Engineer: Which surface does this antibody Fv cover on ribosome-binding factor A from Spirochaetota?
The target sequence: MAENIRLRRVESSIQNEIGMMILRQMIKDPRVTETMTVTRVEVSKDIAYAKVYISSLAGEHSLEEGVQALNHAAGFIQARVARQIKTKNTPKLRFFEDHSIELGVEMTRKLEELDR
The starting heavy and light chains: VH: EVQLVESGGGLVQPGGSLRLSCATSGFTFILYHMSWVRQPPGKALEWLGFIRIERHGETTEYSASVKGRFSISRDNSQSILYLQMNTLRAEDSATYYCARVNKADYAMDYWGQGTSVTVSS VL: DIVMTQSPSSLAVSAGEKVTMSCKSSQSLLNDRNNGNSLAWYQQKPGQSPKLLIYWVEFRASGVPDRFTGSGSGTDFTLTINGVQAEDLAVYYCKQYLKGITFGGGTKLELK

Co-folded model of the target and the binder:
Amino acid sequence: MAENIRLRRVESSIQNEIGMMILRQMIKDPRVTETMTVTRVEVSKDIAYAKVYISSLAGEHSLEEGVQALNHAAGFIQARVARQIKTKNTPKLRFFEDHSIELGVEMTRKLEELDR
Amino acid sequence: EVQLVESGGGLVQPGGSLRLSCATSGFTFILYHMSWVRQPPGKALEWLGFIRIERHGETTEYSASVKGRFSISRDNSQSILYLQMNTLRAEDSATYYCARVNKADYAMDYWGQGTSVTVSS
Amino acid sequence: DIVMTQSPSSLAVSAGEKVTMSCKSSQSLLNDRNNGNSLAWYQQKPGQSPKLLIYWVEFRASGVPDRFTGSGSGTDFTLTINGVQAEDLAVYYCKQYLKGITFGGGTKLELK
Repeated sequence: MAENIRLRRVESSIQNEIGMMILRQMIKDPRVTETMTVTRVEVSKDIAYAKVYISSLAGEHSLEEGVQALNHAAGFIQARVARQIKTKNTPKLRFFEDHSIELGVEMTRKLEELDR
Repeated sequence: EVQLVESGGGLVQPGGSLRLSCATSGFTFILYHMSWVRQPPGKALEWLGFIRIERHGETTEYSASVKGRFSISRDNSQSILYLQMNTLRAEDSATYYCARVNKADYAMDYWGQGTSVTVSS
Repeated sequence: DIVMTQSPSSLAVSAGEKVTMSCKSSQSLLNDRNNGNSLAWYQQKPGQSPKLLIYWVEFRASGVPDRFTGSGSGTDFTLTINGVQAEDLAVYYCKQYLKGITFGGGTKLELK
């Protein structure tokens, strides 16, 4: 219980910091746009690494390119995150595509077709 | 629950042909590349090839050991992966697995249970 | 083609021991587009299909115990099991995914 609360706090801190970095255009790569959202962060129990999930409403190609750019910049992002969290080691970051918004829209459309 | 089920294995003579199927369920098939991997009895895993998602052109890549003899295709409407094997040889005898492949990192996070192929005169 | 070489081919250890095994590639696995090393580890228990353990060198797949750790970069990679348990008896394969896909020859882990 206490360990899960700690991991969720670290996850929330990472999500908030990366979200602000994206919104403030601190990552100097044009493929990273403010249309991108951090949807979920999963931190390992030993806080050695974090999986950061990204979605975008700007389309799948934009999402793929943006995630690639974020991974290329992961060292810079990690350094900024390190200033915000109080852990023994700063987790290494890896960014992943999250397609949950697109899947939800497609499922809703299919359900509407079935109601006809 | 993600499921992959191979079928179509069996006994075949050298020079013959066989088509394997991999029926999938529990995930959005069109978001994943798909791959075939084989394992001869008591031997290491051998990657055979993969097929990309439609948005990436449904392009294929093959290992040198099967290129020109094997062909991978996918039916996105039925969520089925296929392996067409032609000009079969004794060294093609193995358990054949299908695997789901993440389109970004090529991780094979779900595998079927395999289907056995024996090439024997 | 990228050649993947695993060593040792087999290991026998006692329960609770720390185990390391090596995977070497014939060329760097660094992907310049995303700054990651394209290396994964798979576990195959007797009579079972392979299971993804680790990808991008050190990231555990869902449900993988934290006693499994991966490390390395470039051409040299290591899988470590901190405190081997009976259920860890398996063959372990590394795999590169930078250019096509290549599995290593495997390392068989046995319990003394």

Analyst: It covers a strand face bearing target Y49, K51, K92, R94 and F96, and a neighbouring acidic patch with E60, E64 and E97. Numbering runs sequentially along each chain, without an antibody scheme. Every structure and change in binding here is computed, and none is measured.

Engineer: Step one makes heavy-chain L31Q and light-chain N34M. In CDR-H1, L31 packs on target H99 and L103; in CDR-L1, N34 packs on and hydrogen-bonds to target R94. Briefly, the effect on binding?

Analyst: A predicted improvement, so this becomes the parent. Q31 hydrogen-bonds to target E60. M34 keeps a backbone bond to R94 and rests against target Q68, while light-chain N35 gains its own backbone bond to R94. A polar amide near an acid and a flexible nonpolar chain along Q68 both plausibly fit, but their shares cannot be separated.

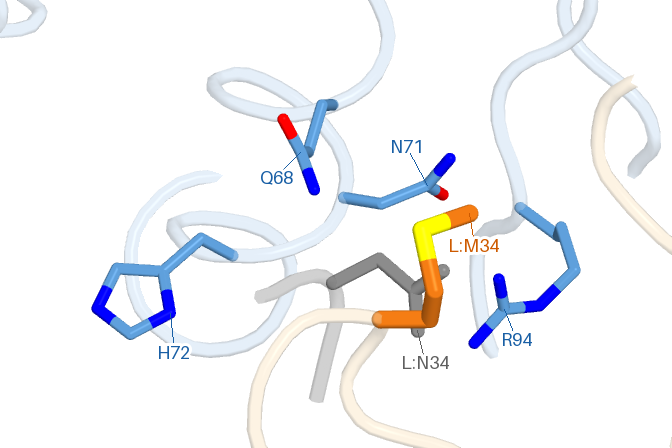
Light-chain N34M near target Q68, N71, H72 and R94, with the old side chain gray, the new one orange and target residues blue. Each close-up shows one of several predicted models, with close polar atoms joined by dashes; only those that persist from model to model count as bonds in the text.

Engineer: Next are heavy-chain R55G and H56L, in CDR-H2. R55 forms salt bridges with target E60 and E64, and H56 hydrogen-bonds to E64. Any binding penalty?

Analyst: Yes, a large predicted penalty, and no reliable pose emerges. Neither glycine nor leucine offers a polar side chain to those acids, which probably costs the loop its hold.

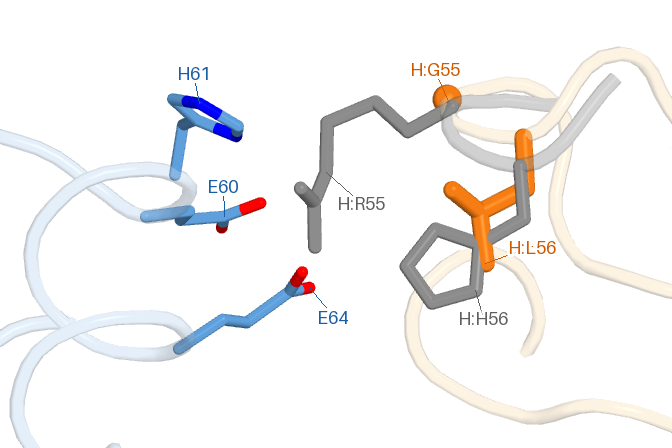
Heavy-chain R55G and H56L, overlaid on the parent's pose, near target E60, H61 and E64.

Engineer: Take heavy-chain Q31N and I53K. Q31 bonds to target E60, while I53, in CDR-H2, has no steady contact. Does binding improve, suffer or hold?

Analyst: It is expected to suffer badly. K53 forms salt bridges with target E60 and E64, and N31 bonds to target E102, but heavy-chain K103 loses its bridge to target E97. The added lysine may compete with neighbouring positive residues, though the contacts hardly explain so large a drop.

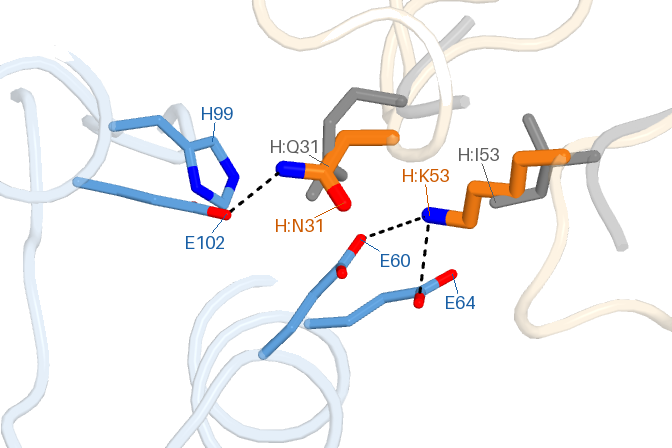
Heavy-chain Q31N and I53K near target E60, E64, H99 and E102.

Engineer: What would you expect from heavy-chain H56D with light-chain N35D and E58Y? H56 bonds to target E64, N35 to target R94, and E58, in CDR-L2, forms a salt bridge with target K92.

Analyst: Probably much weaker binding, with the pose left uncertain. Aspartate at heavy-chain 56 would face another acid, and tyrosine cannot keep the K92 salt bridge. Repulsion is a plausible cause, but no edit is isolated.

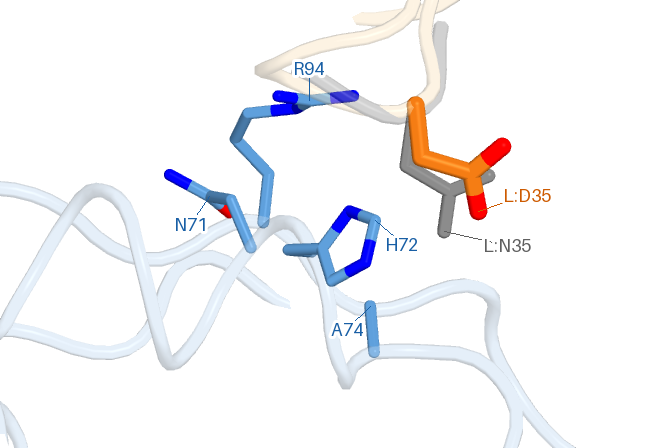
Light-chain N35D near target N71, H72, A74 and R94.

Engineer: Now heavy-chain K103P and D105N, in CDR-H3, with light-chain N35S. K103 bridges target E64 and E97, D105 grazes target F96, and N35 has its backbone bond to R94. In short, what happens?

Analyst: Predicted binding falls sharply, without a dependable pose. Proline removes the positive charge between two acids and restricts the loop's backbone, and either effect could contribute.

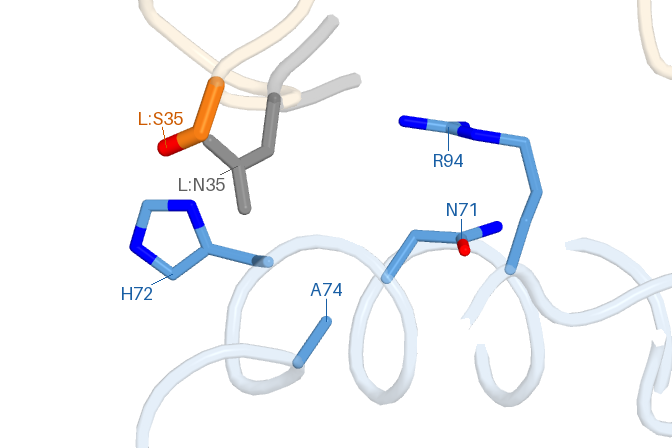
Light-chain N35S, overlaid on the parent's pose, near target N71, H72, A74 and R94.

Engineer: Consider heavy-chain K103R with light-chain R33K and E58I. K103 bridges target E64 and E97, R33 lies against target Q68, and E58 pairs with target K92. Is there a cost?

Analyst: None; the prediction is a gain, and this is the new parent. R103 bridges target E60 and E64 and packs on target H99. K33 stays on Q68. I58 gives up the salt bridge but packs on target Y49 and K92, and light-chain W56 regains a contact with target F96 lost in step one. Arginine's broad charged tip may suit the clustered acids, and isoleucine the ring and lysine stem, but the gain belongs to the trio.

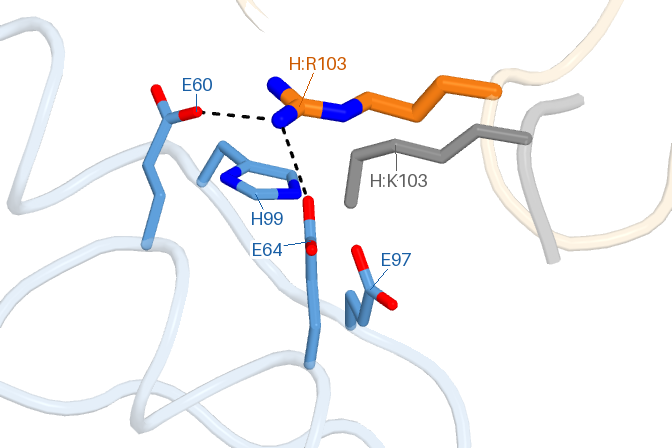
Heavy-chain K103R near target E60, E64, E97 and H99.

Engineer: Then heavy-chain R55K and R103K with light-chain F59D. R55 now bridges target E60, R103 bridges E60 and E64, and F59, in CDR-L2, packs on target Y49, K51 and R94. Better, worse or level?

Analyst: Likely far worse, and the complex cannot be placed with confidence. Both lysines preserve charge, and an earlier parent carried K103, so suspicion falls partly on F59D. Aspartate may complement the nearby positive charges, but it cannot replace a ring's packing surface.

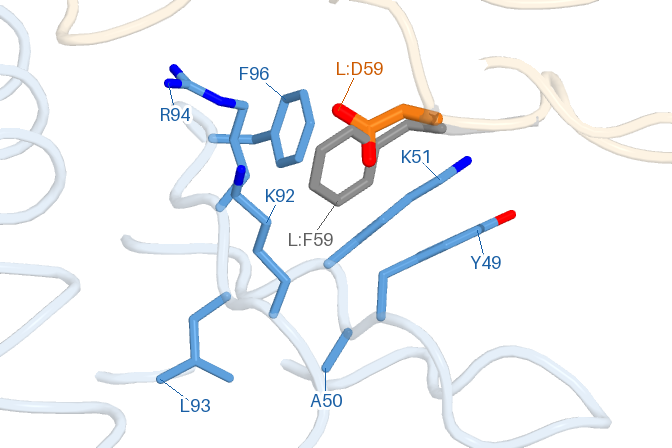
Light-chain F59D, overlaid on the parent's pose, near target Y49, K51, K92, R94 and F96.

Engineer: What might light-chain M34D and W56Y do to binding strength? M34 touches target Q68 and bonds to R94 through its backbone; W56, in CDR-L2, packs on target R94 and F96.

Analyst: Probably weaken it. D34 forms a salt bridge with R94 but leaves Q68, while Y56 keeps the packing and adds a hydrogen bond to R94. Heavy-chain H56 and R103 both let go of target E64 and find other acids. The new polar contacts apparently fail to repay those changes.

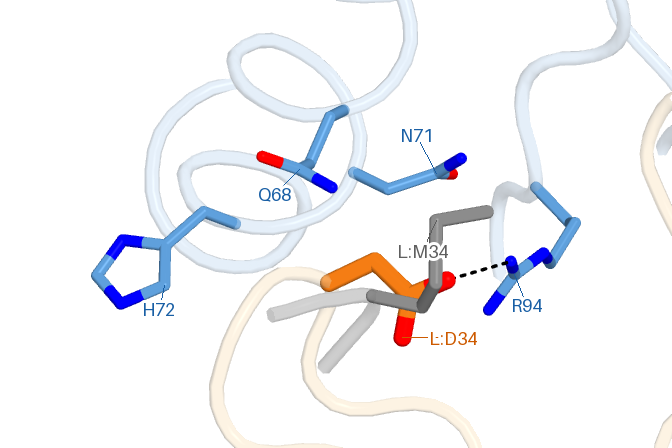
Light-chain M34D near target Q68, N71, H72 and R94.

Engineer: Light-chain G36L and I58A come next. G36, in CDR-L1, just brushes target R94, and I58 packs on target Y49 and K92. The short answer on binding?

Analyst: A large predicted loss, with no trustworthy pose. Alanine would offer Y49 and K92 little surface, and leucine may crowd the loop or disturb a bend that needs glycine.

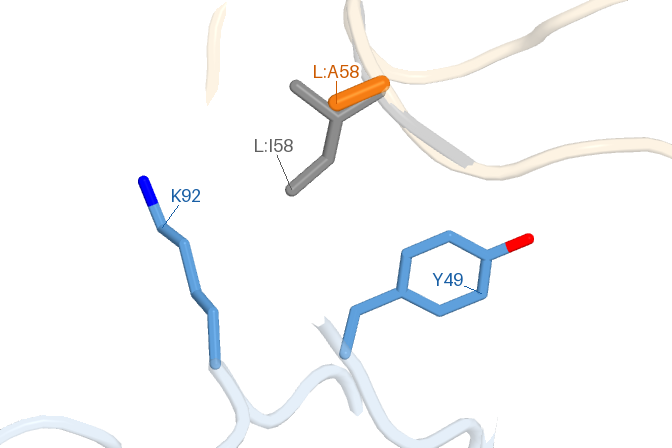
Light-chain I58A, overlaid on the parent's pose, near target Y49 and K92.

Engineer: Is there a penalty for light-chain G36M and Y55V? G36 skims target R94, while the framework residue Y55 hydrogen-bonds to target K51 and packs on K51 and F96.

Analyst: Yes, a steep one in the prediction. M36 packs on R94, but V55 makes no lasting contact, and heavy-chain R55 loses target E60. Valine lacks tyrosine's reach and hydroxyl, which may matter alongside the loss of glycine.

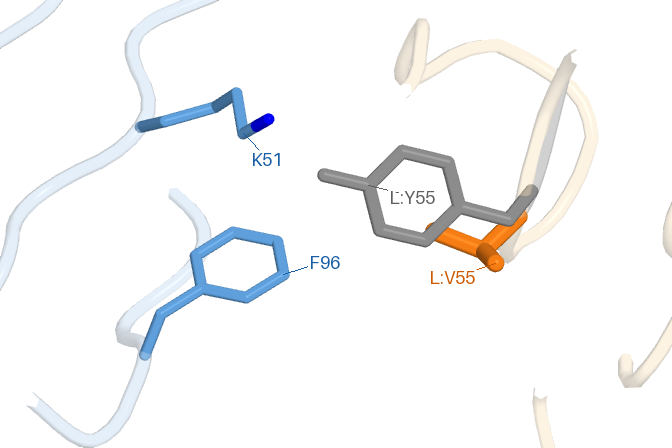
Light-chain Y55V near target K51 and F96.

Engineer: Estimate the effect of heavy-chain H56Y with light-chain M34D and I58Y. H56 bonds to target E64, M34 contacts target Q68 and R94, and I58 rests on target Y49 and K92.

Analyst: It likely impairs binding. Y56 keeps the E64 bond, D34 again trades Q68 for a bridge to R94, and Y58 touches only K92. Light-chain N35 loses its bonds to target N71 and R94, and heavy-chain R55 its bridge to E60. Both designs with D34 fall behind, hinting that methionine's packing is worth more here than the charge pair.

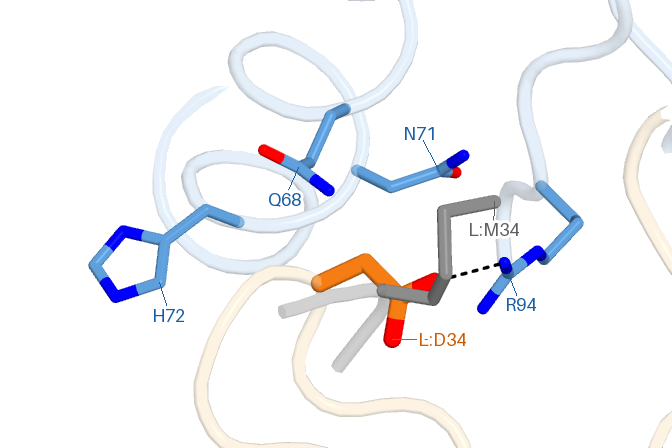
Light-chain M34D near target Q68, N71, H72 and R94.

Engineer: What do you expect of heavy-chain R55N and A104Y with light-chain Y55E? R55 bridges target E60, A104 in CDR-H3 grazes target E97, and Y55 holds target K51 and F96.

Analyst: Probably a much weaker complex. N55 keeps a hydrogen bond to E60, and Y104 packs on target V67 and Q68 and bonds to N71. E55 touches F96 but, despite its charge, does not pair with K51. Losing the arginine's charge and the framework ring may outweigh the added contacts.

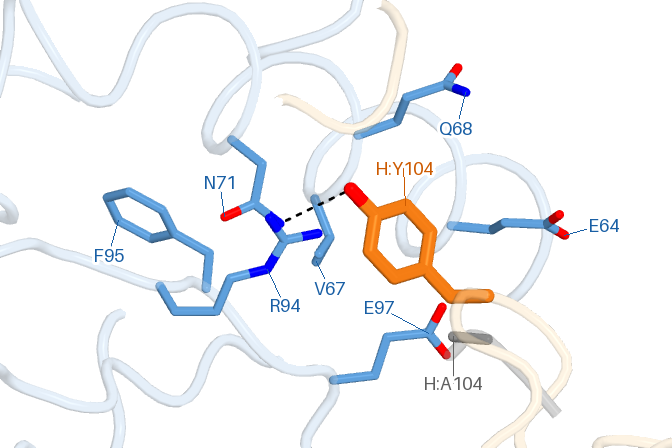
Heavy-chain A104Y near target E64, V67, Q68, N71, R94 and E97.

Engineer: Now heavy-chain Q31V with light-chain D32L and I58Q. In this parent Q31 packs on target L103, D32 in CDR-L1 brushes target H72, and I58 sits on target Y49 and K92. Briefly, the result?

Analyst: Binding is predicted to drop a long way. V31 only grazes target E60 and L103, L32 remains marginal at H72, and Q58 scarcely reaches Y49 and K92. Two packing contacts fade with nothing to replace them, which probably contributes.

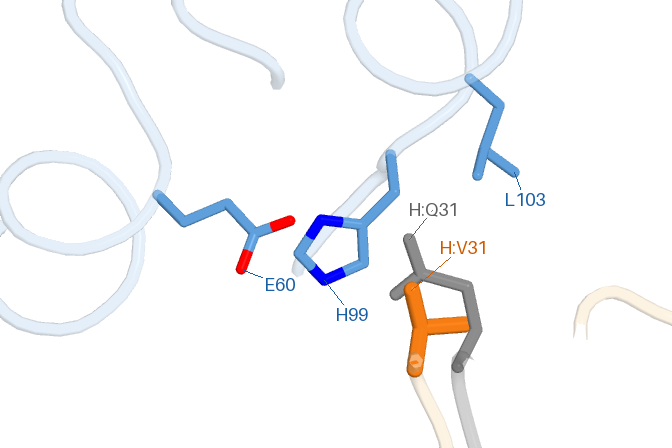
Heavy-chain Q31V near target E60, H99 and L103.

Engineer: Any cost to heavy-chain R103F and light-chain I58S? R103 bridges target E60 and E64 and touches H99; I58 packs on target Y49 and K92.

Analyst: Yes, a large computed cost. F103 packs on target E97 and H99 but cannot form salt bridges, and S58 makes only glancing contact with Y49. Heavy-chain H56 also loses E64. Both charge pairing and packing seem to suffer.

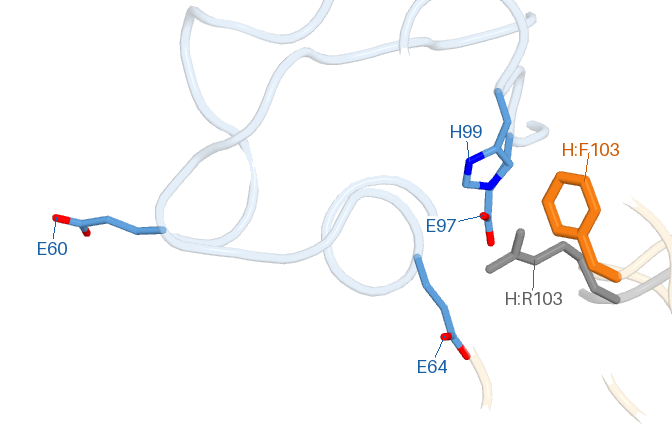
Heavy-chain R103F near target E60, E64, E97 and H99.

Engineer: Light-chain D32S and G36Y change residues that only brush target H72 and R94, respectively. Does binding rise, fall or stay put?

Analyst: It likely falls far, and no convincing pose is found. The old contacts are too slight to explain that. Every larger residue tried at light-chain 36 accompanies a large loss, suggesting that glycine serves the loop's shape, though it never changes alone.

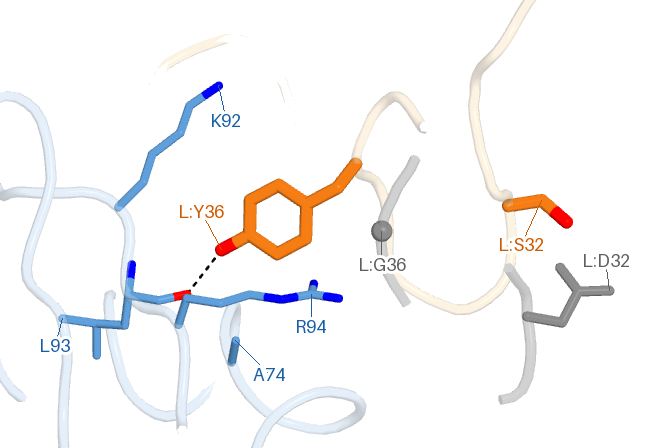
Light-chain G36Y and D32S near target A74, K92, L93 and R94.

Engineer: What would heavy-chain R103F do with light-chain F59I? R103 pairs with target E60 and E64, and F59 lies on target Y49, K51 and R94.

Analyst: Probably weaken binding greatly. F103 again packs without salt bridges. I59 keeps the old partners and adds target F96, but light-chain W56 loses F96, and light-chain R60 loses its packing on Y49 and backbone bond to K51. The repeated loss with F103 suggests that this position needs charge, although isoleucine may also unsettle CDR-L2.

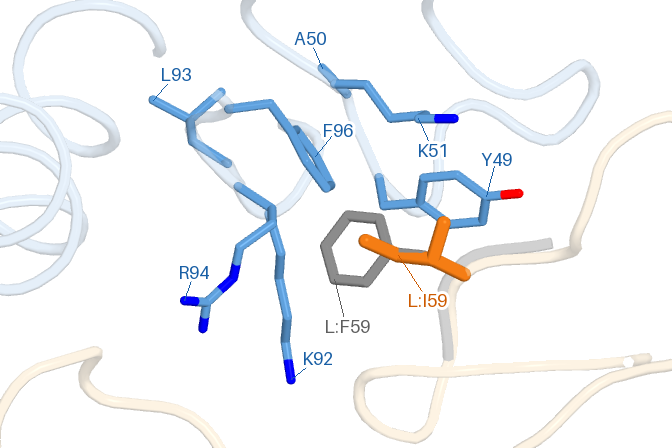
Light-chain F59I near target Y49, K51, K92, R94 and F96.

Engineer: Which design comes out best overall?

Analyst: The parent from step six, carrying heavy-chain L31Q and K103R and light-chain R33K, N34M and E58I. It is predicted to bind better than the start, with a confidently modelled interface.
Its sequences: VH: EVQLVESGGGLVQPGGSLRLSCATSGFTFIQYHMSWVRQPPGKALEWLGFIRIERHGETTEYSASVKGRFSISRDNSQSILYLQMNTLRAEDSATYYCARVNRADYAMDYWGQGTSVTVSS VL: DIVMTQSPSSLAVSAGEKVTMSCKSSQSLLNDKMNGNSLAWYQQKPGQSPKLLIYWVIFRASGVPDRFTGSGSGTDFTLTINGVQAEDLAVYYCKQYLKGITFGGGTKLELK

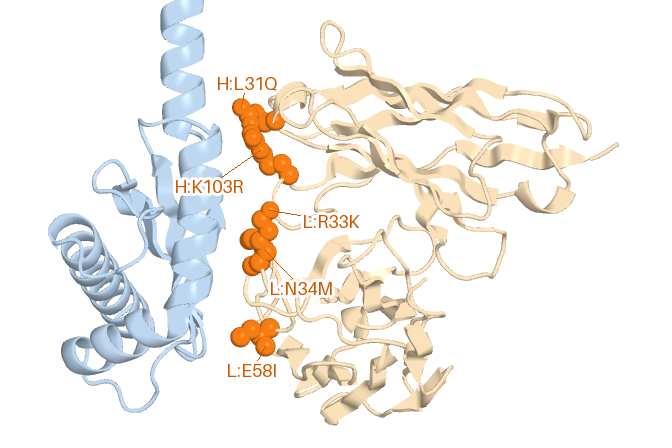
The whole final complex, with the target pale blue, the binder pale orange and side chains that differ from the start as orange spheres.

Engineer: What does this target want from a binder?

Analyst: At target E60 and E64, the predictions favor positive charge and hydrogen-bonding side chains: heavy-chain R55, H56 and R103, with Q31 nearby against target L103. On the strand face they favor broad packing, with aromatic light-chain Y55, W56 and F59 and nonpolar I58 covering target Y49, K51, K92, R94 and F96. Light-chain R60 adds backbone bonds to Y49 and K51 and a salt bridge to target D46. In CDR-L1, they favor K33 and M34 against target Q68, backbone bonds from M34 and N35 to R94, and glycine at 36.

They disfavor removing positive charge opposite the acids, adding bulk at light-chain 36, shrinking light-chain 58, and replacing packing residues with acids merely because a target lysine or arginine is close. Since the edits all come in groups, each preference is an inference.